# An antibody Fv against an S26 signal peptidase

The starting design was an antibody Fv seated across the β-strands of an S26 family signal peptidase from Actinomycetota. Nothing was measured at the bench: all structures and effects on binding were computed.

Target: MRRMHFKAVELRGDSMAPTYNEGDWLLFIGLPANVKSLLGKVILIQRASGAGSDFLQIKRAIRIDGANIWVEGDNKESSTDSRSWGAISSDEIIGKLLFRYRKGPRR

Starting design: VH: EVQLVQSGAEVKKPGESLKISCKGSGYDFTKGFIGWVRQMPGKGLEWMGMIHPGDGDTYYSEKFKVQVTISADKSISTAYLQWSSLKASDTAMYYCARILIAAPEQPDYWGQGTLVTVSS VL: DIVMTQTPLSLSVTPGQPASISCRSSQSLLDDNGKNKLHWYLQKPGQSPQLLIYEASNRASGVPDRFSGSGSGTDFTLKISRVEAEDVGVYYCMQVLTTDLTFGQGTKVEIK

Predicted structure:
């Protein structure tokens, strides 16, 4: 089976606000082979301590050094990211954002 | 209104190069994919591959991966399908399409088709 | 590669009678959100394909309610409750689960 699946994800939480907001539906493509192409892109990650789809997170790839990717949420004050964890492994990347296809309700 | 308008019919000889185009309008060209579909005379539809114009990434069908080049110029909302050396077996109708992947808010649109005839 | 197999490949129908077309995939088309990533298209003679049914069972905008889709996982069916002259053409299923999209072989529908 090809690993290049489309993945539709509903955003939870505020870590990418105001770029992407809670309730938005985002379309990702599964892991591409070339990690360097992710620089500046929004990526879907699953940290090693997470389990299943309940622990998927969406962050921006800020720096890439080999297999080490520094990620941050666009909402710096509301994001727990590489500023706390250090760089993540490329193995923790699930996919790359293509676009938002549906806006969630706004409060 | 969303439209995909393809370049006109082509008559070519084997060994010649060709680049055909698909111009999108009425929507944000950087949101979504433009795919290419081949239909040989009297045959069914075959997916060739697609491009995401927003980032320039391409996704080829394995059958077509080394046979064609798919590209886009987002500044003029245009996608391209290109051969470096045509074969008679490339004679076909070629469609470009924006395919619904995840949301009905981004429905399908298909170009009118470009007939390519390759004969000596 | 996901193989899409349609049956029958040809169908001749008396106007007003129902038609049924089957599509089977070589692997499940359910995505992580429980959606069946299978579309149905009609290509009328001399025309580009047009979307009829998306995600197995949803009619696209403007598609008459005589068209319906059903099925899940690997087995899918398109039904036309009463075939009209304008329904002539070739019907295709297509999977959109993976980036290597694939069509079925097509089912030609003709009027008797």
């Amino acid at each position: 089976m090809r690993r290049m699946h489309f993945k539709a994800v509903e955003l939870r939480g505020d870590s990418m606000a105001p770029t992407y907001n809670e309730g938005d539906w985002l379309l990702f493509i599964g892991l591409p082979a070339n990690v360097k192409s992710l620089l500046g892109k929004v990526i879907l990650i699953q940290r090693a301590s997470g389990a299943g789809s309940d622990f998927l997170q969406i962050k921006r790839a800020i720096r890439i050094d080999g297999a080490n990717i520094w990620v941050e949420g666009d909402n710096k004050e509301s994001s727990t990211d590489s500023r706390s964890w250090g760089a993540i492994s490329s193995d923790e990347i699930i996919g790359k954002l293509l676009f938002r296809y549906r806006k969630g309700p706004r409060r | 209104e969303v439209q995909l308008v393809q370049s006109g019919a082509e008559v070519k000889k084997p060994g010649e190069s060709l680049k055909i185009s698909c111009k999108g309008s009425g929507y944000d060209f950087t949101k979504g994919f433009i795919g290419w579909v081949r239909q040989m005379p009297g045959k069914g539809l075959e997916w060739m591959g697609m491009i995401h114009p927003g980032d320039g990434d391409t996704y080829y069908s394995e059958k077509f991966k080394v046979q064609v080049t798919i590209s886009a110029d987002k500044s003029i909302s245009t996608a391209y399908l290109q051969w470096s050396s045509l074969k008679a077996s490339d004679t076909a109708m070629y469609y470009c399409a924006r395919i619904l992947i995840a949301a009905p808010e981004q429905p399908d649109y298909w170009g009118q088709g470009t007939l390519v005839t390759v004969s000596s | 590669d996901i193989v899409m197999t349609q049956t029958p490949l040809s169908l001749s129908v008396t106007p007003g009678q129902p038609a049924s077309i089957s599509c089977r995939s070589s692997q499940s088309l359910l995505d992580d959100n429980g959606k069946n990533k299978l579309h149905w298209y009609l290509q009328k003679p001399g025309q580009s394909p047009q979307l009829l049914i998306y995600e197995a069972s949803n009619r696209a905008s403007g598609v008459p309610d005589r068209f319906s889709g059903s099925g899940s996982g690997t087995d899918f069916t398109l039904k036309i409750s009463r075939v009209e002259a304008e329904d002539v053409g070739v019907y295709y299923c297509m999977q959109v689960l993976t980036t290597d999209l694939t069509f079925g072989q097509g089912t030609k529908v003709e009027i008797k």

Binder residues carry HC (heavy chain) or LC (light chain) and are numbered sequentially along each chain; unprefixed residues are the target's.

The heavy chain covered a hydrophobic patch including Phe6, Leu27, Leu98 and Phe99. The light chain's third loop paired with the backbone at Met4 and Phe6, while acidic side chains met Lys7, Lys96 and Arg102.

## Trial 1: HC Gly32 to Leu, LC Asp32 to Pro, LC Leu101 to Ile

HC Gly32 grazed Phe99, LC Asp32 formed a salt bridge with Lys7, and LC Leu101 brushed Phe6. The variant was predicted to bind far more loosely than the start, which remained the parent. No reliable pose emerged; the lost charge or crowding at the glycine site may have been responsible.

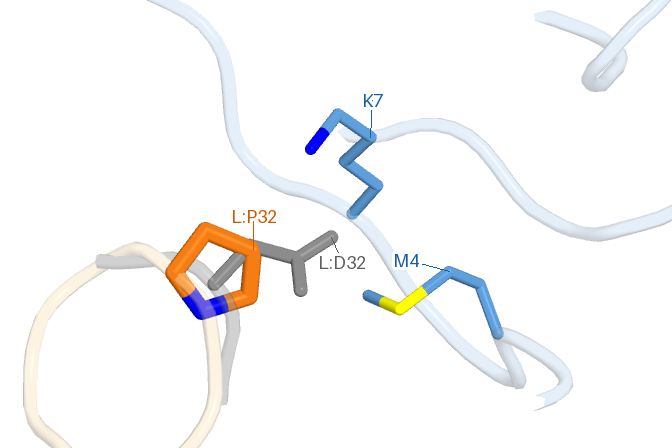
LC Asp32 to Pro, with the old side chain gray, the new one orange, and target Met4 and Lys7 blue. The close-ups each come from a single predicted structure, whose polar contacts are dashed; a bond that most other predictions lack is treated as absent in the text.

## Trial 2: HC Asp57 to Trp, HC Tyr59 to Trp, LC Thr99 to Leu

HC Asp57 paired with Lys96, and HC Tyr59 lay against Met4 and Ile29. LC Thr99 hydrogen-bonded to Met4 and touched Phe6 and Ile29. The computed result was a large loss of affinity. The model could not place this variant convincingly, perhaps because three larger side chains overfilled the interface.

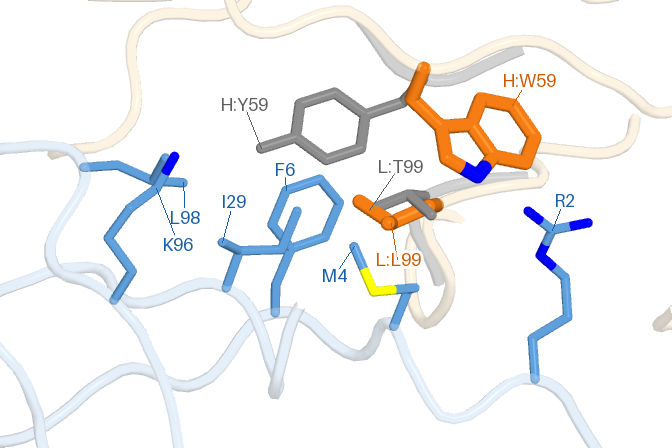
LC Thr99 to Leu and HC Tyr59 to Trp, overlaid on the parent's pose near Met4, Phe6 and Ile29.

## Trial 3: HC Tyr59 to Phe, LC Leu97 to Ile

HC Tyr59 rested on Met4 and Ile29, while LC Leu97 shared a backbone hydrogen bond with Phe6. With these swaps, predicted binding stayed about where it was, and the parent was kept. Those contacts survived and LC Ile97 also met His5, suggesting that the tyrosine hydroxyl mattered little here.

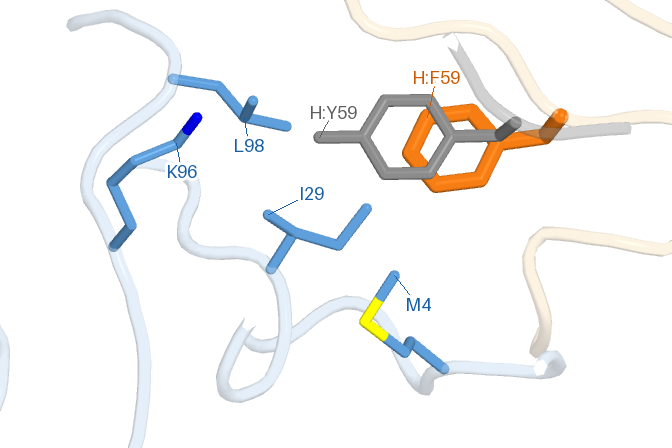
HC Tyr59 to Phe beside Met4, Ile29, Lys96 and Leu98.

## Trial 4: HC His52 to Asn, LC Thr99 to Val

HC His52 hydrogen-bonded to the Leu98 backbone and leaned on Leu98 and Phe99. LC Thr99 bonded to the Met4 backbone through both main chain and hydroxyl. The result was a tighter predicted binder, which became the parent.

HC Asn52 kept the Leu98 bond, and HC Phe33 took up contact with Phe99 as HC Lys31 lost it. LC Val99 kept the main-chain bond and the packing against Met4, Phe6 and Ile29. Valine plausibly suited those greasy neighbours, though neither swap was tested alone.

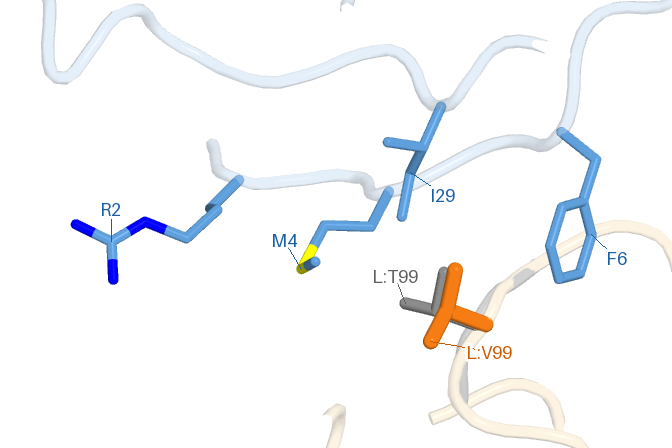
LC Thr99 to Val among Met4, Phe6 and Ile29.

## Trial 5: HC Asn52 to Asp, HC Asp57 to Glu

HC Asn52 held the Leu98 backbone, and HC Asp57 held Lys96. Computed affinity showed essentially no change, so neither swap was kept. HC Glu57 only skimmed Lys96, but HC Asp52 formed a salt bridge to it, possibly compensating.

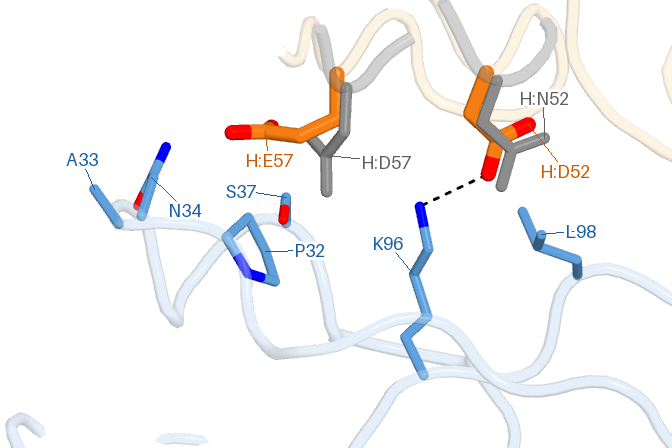
HC Asn52 to Asp and HC Asp57 to Glu near Ser37, Lys96 and Leu98, with the parent overlaid on the new pose.

## Trial 6: LC Thr98 to Ser, LC Val99 to Ser

LC Thr98 touched His5, and LC Val99 nestled among Met4, Phe6 and Ile29. Here modelled binding got worse. The pose shifted: LC Ser98 met Arg3, LC Ser99 retained only Met4, and HC Asn52 lost its Leu98 bond. Serine was probably too small to replace valine.

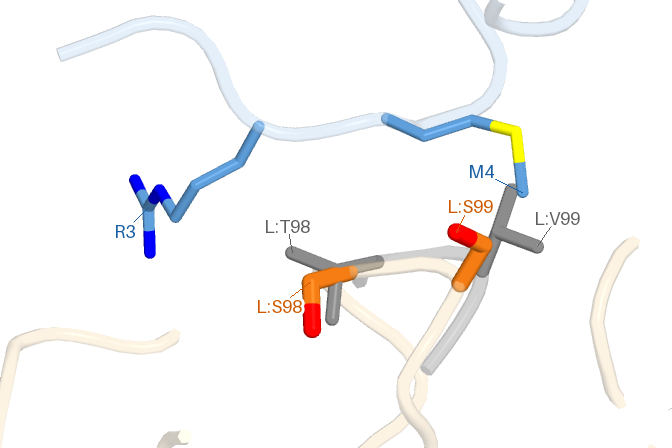
LC Thr98 to Ser and LC Val99 to Ser near Arg3 and Met4, with the parent overlaid on the new pose.

## Trial 7: HC Ala102 to Val

HC Ala102 sat against Tyr101. The variant was predicted to bind about as tightly as the parent and was set aside. Valine touched the same residue, so its extra carbons apparently added little.

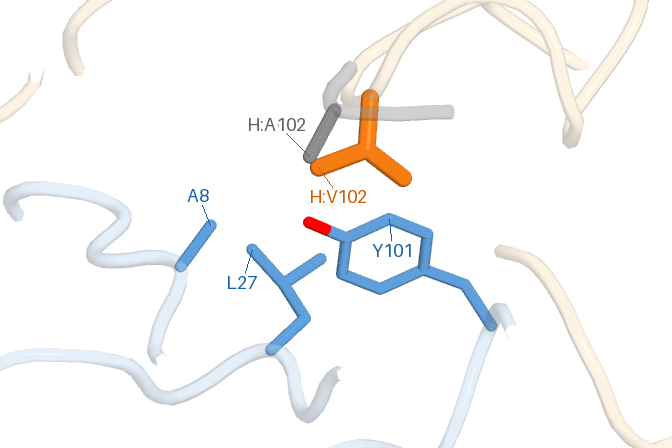
HC Ala102 to Val with Ala8, Leu27 and Tyr101.

## Trial 8: HC Gly32 to Ile

HC Gly32 made only glancing contact with Phe99. This swap brought a large loss in predicted affinity. There was no trustworthy pose to inspect, but the loop may need glycine's small size or backbone freedom.

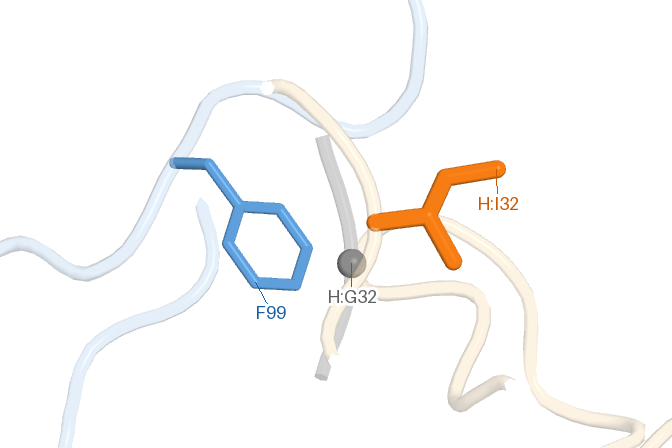
HC Gly32 to Ile near Phe99, overlaid on the parent's pose.

## Trial 9: HC Asp57 to Leu, LC Val99 to Thr

HC Asp57 bridged to Lys96, and LC Val99 contacted Met4, Phe6 and Ile29. For this pair, computed binding got much worse. LC Thr99 preserved the valine's contacts, whereas HC Leu57 hardly reached Lys96 and the HC Asn52 bond to Leu98 disappeared. The missing salt bridge is a likely contributor, though it was not isolated.

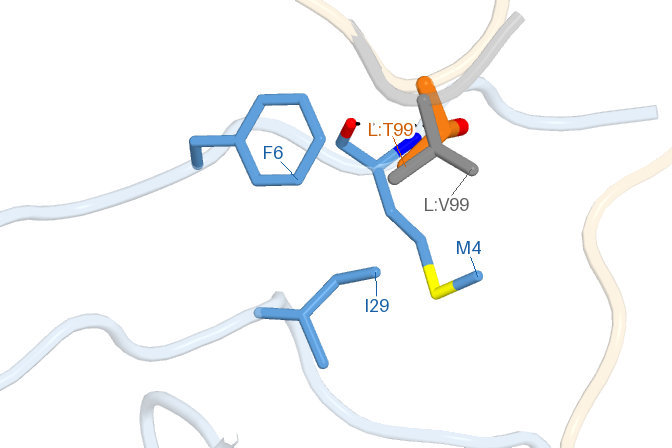
LC Val99 to Thr beside Met4, Phe6 and Ile29.

## Trial 10: HC Gly32 to Leu, HC Asp57 to Gln, LC Val99 to Phe

HC Gly32 bordered Phe99, HC Asp57 paired with Lys96, and LC Val99 occupied the niche by Met4. The outcome was a far looser predicted binder. With no dependable pose the cause is uncertain, although every variant replacing this glycine had fared similarly.

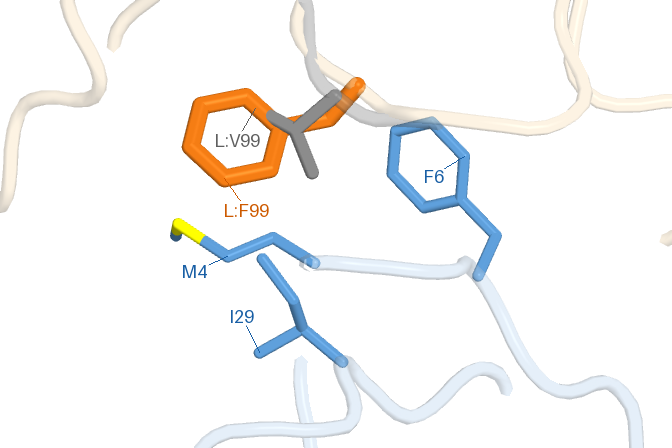
LC Val99 to Phe, overlaid on the parent's pose near Met4, Phe6 and Ile29.

## Trial 11: LC Leu97 to Ile

In this parent, LC Leu97 touched His5 as well as bonding to the Phe6 backbone. The model found no real change in affinity, and the parent stood. Isoleucine kept both interactions, consistent with a position working largely through its main chain.

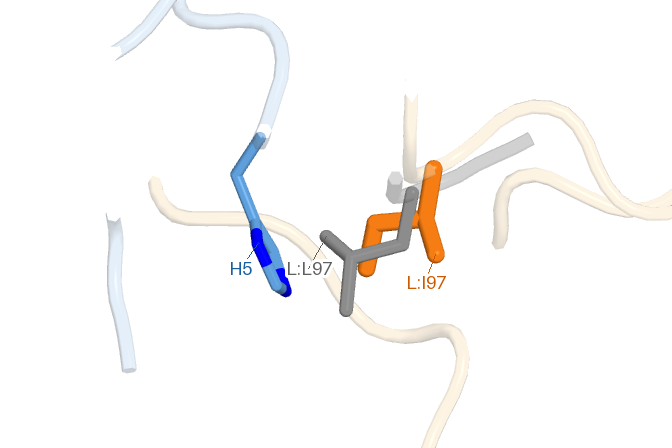
LC Leu97 to Ile beside His5.

## Trial 12: HC Asn52 to Tyr, HC Asp57 to Leu

HC Asn52 bonded to Leu98, and HC Asp57 to Lys96. With both replaced, predicted binding worsened. HC Tyr52 kept the backbone bond and added packing against Leu98 and Phe99, which apparently could not offset losing the salt bridge.

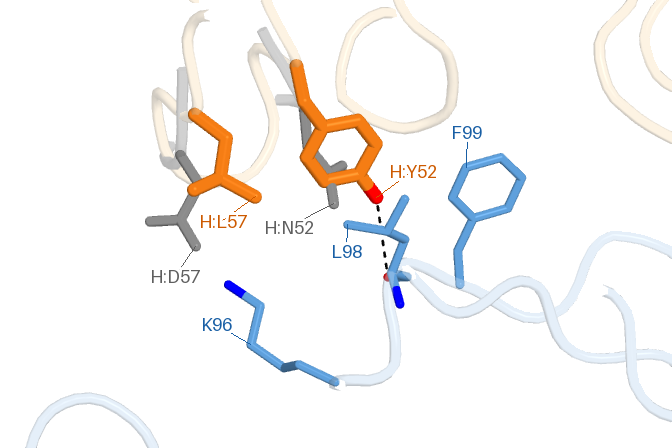
HC Asn52 to Tyr and HC Asp57 to Leu with Lys96, Leu98 and Phe99.

## Trial 13: HC Ile101 to Tyr, HC Gln106 to Tyr, LC Val96 to Thr

HC Ile101 pressed on Phe6 and Leu27; HC Gln106 just reached Tyr101, as LC Val96 did Phe6. This variant was modelled as binding far more loosely than the parent. In a shifted pose, HC Tyr101 traded Leu27 for Leu98 and Phe99, HC Tyr106 found no stable partner, and LC Thr96 grazed Met4. The bulky rings may have displaced the loop.

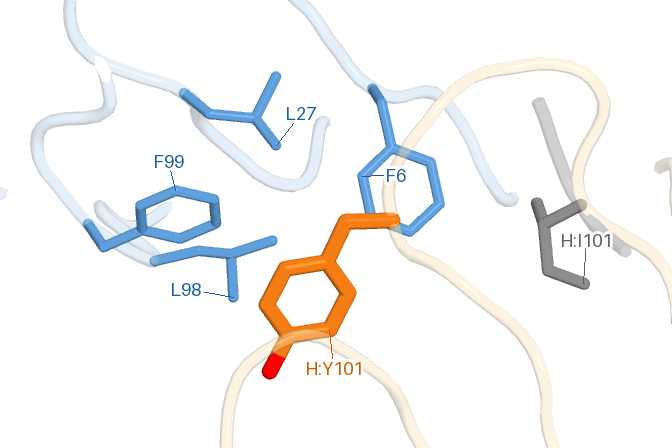
HC Ile101 to Tyr among Phe6, Leu27, Leu98 and Phe99, with the parent overlaid on the new pose.

## Trial 14: LC Thr98 to Ile, LC Val99 to Lys, LC Leu101 to Val

LC Thr98 lay on His5, LC Val99 paired with the Met4 backbone, and LC Leu101 rested on Phe6. The prediction was a loss of affinity. The binder moved, the Met4 bond vanished, and all three new residues made only marginal contacts. Lysine's charge probably suited the hydrophobic niche poorly.

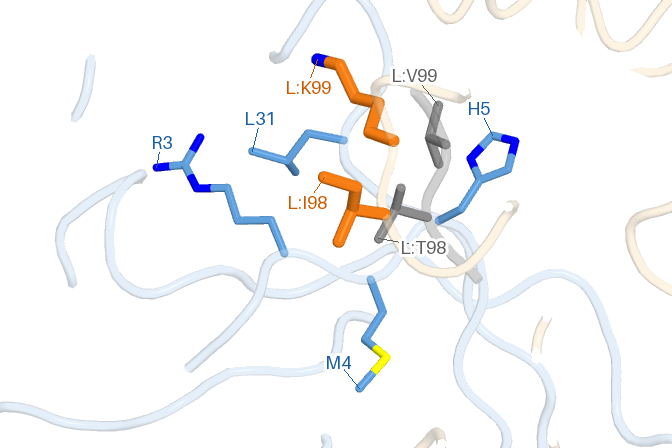
LC Thr98 to Ile and LC Val99 to Lys near Arg3, Met4, His5 and Leu31, with the parent overlaid on the new pose.

## Trial 15: HC Phe33 to Ile

HC Phe33 spanned Phe6, Leu98 and Phe99. With this swap, predicted binding got better, and the variant became the parent. Isoleucine packed against Phe99 alone, so the contacts do not explain the gain.

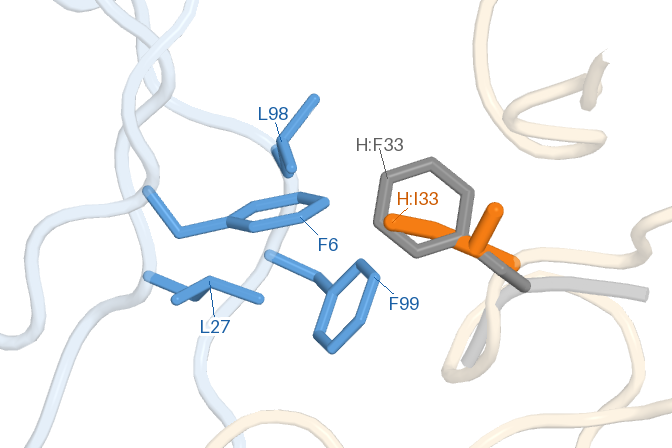
HC Phe33 to Ile with Phe6, Leu27, Leu98 and Phe99.

## Trial 16: HC Ile33 to Leu, LC Thr98 to Ser, LC Asp100 to Pro

HC Ile33 touched Phe99, LC Thr98 touched His5, and LC Asp100 had no consistent target partner. The variant was predicted to bind more tightly than the parent and replaced it.

HC Leu33 reached Phe6, Leu98 and Phe99, and LC Ser98 kept His5, although LC Val99 lost Ile29. LC Pro100 made no lasting contact but may have stiffened its loop. No single swap can be credited.

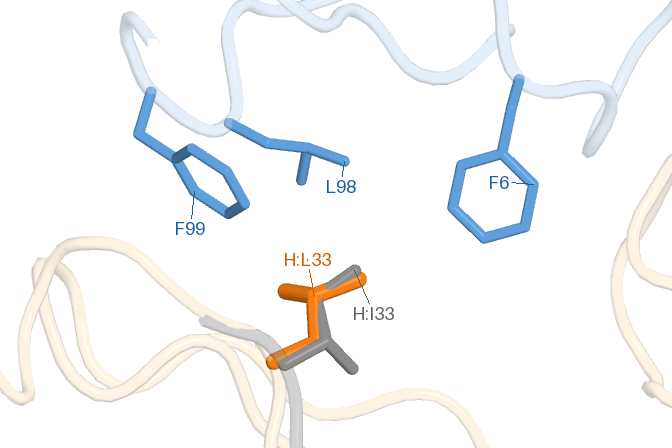
HC Ile33 to Leu against Phe6, Leu98 and Phe99.

## The swaps carried forward

That last variant was the best overall, with far better predicted binding than the start and a confidently modelled interface. It carried HC Phe33 to Leu, HC His52 to Asn, LC Thr98 to Ser, LC Thr99 to Val and LC Asp100 to Pro.

Final design: VH: EVQLVQSGAEVKKPGESLKISCKGSGYDFTKGLIGWVRQMPGKGLEWMGMINPGDGDTYYSEKFKVQVTISADKSISTAYLQWSSLKASDTAMYYCARILIAAPEQPDYWGQGTLVTVSS VL: DIVMTQTPLSLSVTPGQPASISCRSSQSLLDDNGKNKLHWYLQKPGQSPQLLIYEASNRASGVPDRFSGSGSGTDFTLKISRVEAEDVGVYYCMQVLSVPLTFGQGTKVEIK

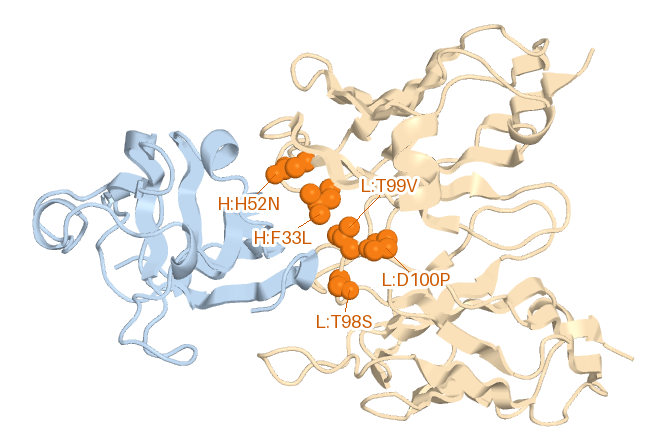
The final complex, with the target pale blue, the binder pale orange, and side chains that differ from the start as orange spheres.

## What this target wants

The predictions favor medium-sized aliphatic side chains over the hydrophobic patch: leucine or isoleucine at HC 33, isoleucine at HC 101 and valine at LC 99. They also favor preserving hydrogen bonds to the target's backbone, from LC 97 to Phe6, LC 99 to Met4 and HC Asn52 to Leu98. Around that core, the best model kept acidic partners for basic residues: HC Asp55 and HC Asp57 for Lys41 and Lys96, HC Glu105 for Arg102, and LC Asp32 for Lys7.

The clearest thing to avoid is a bulky replacement for HC Gly32. On the weaker evidence of combined swaps, the predictions also disfavor removing the charge at HC 57, putting tiny, large or charged residues at LC 99, and adding aromatic bulk at HC 101 and HC 106.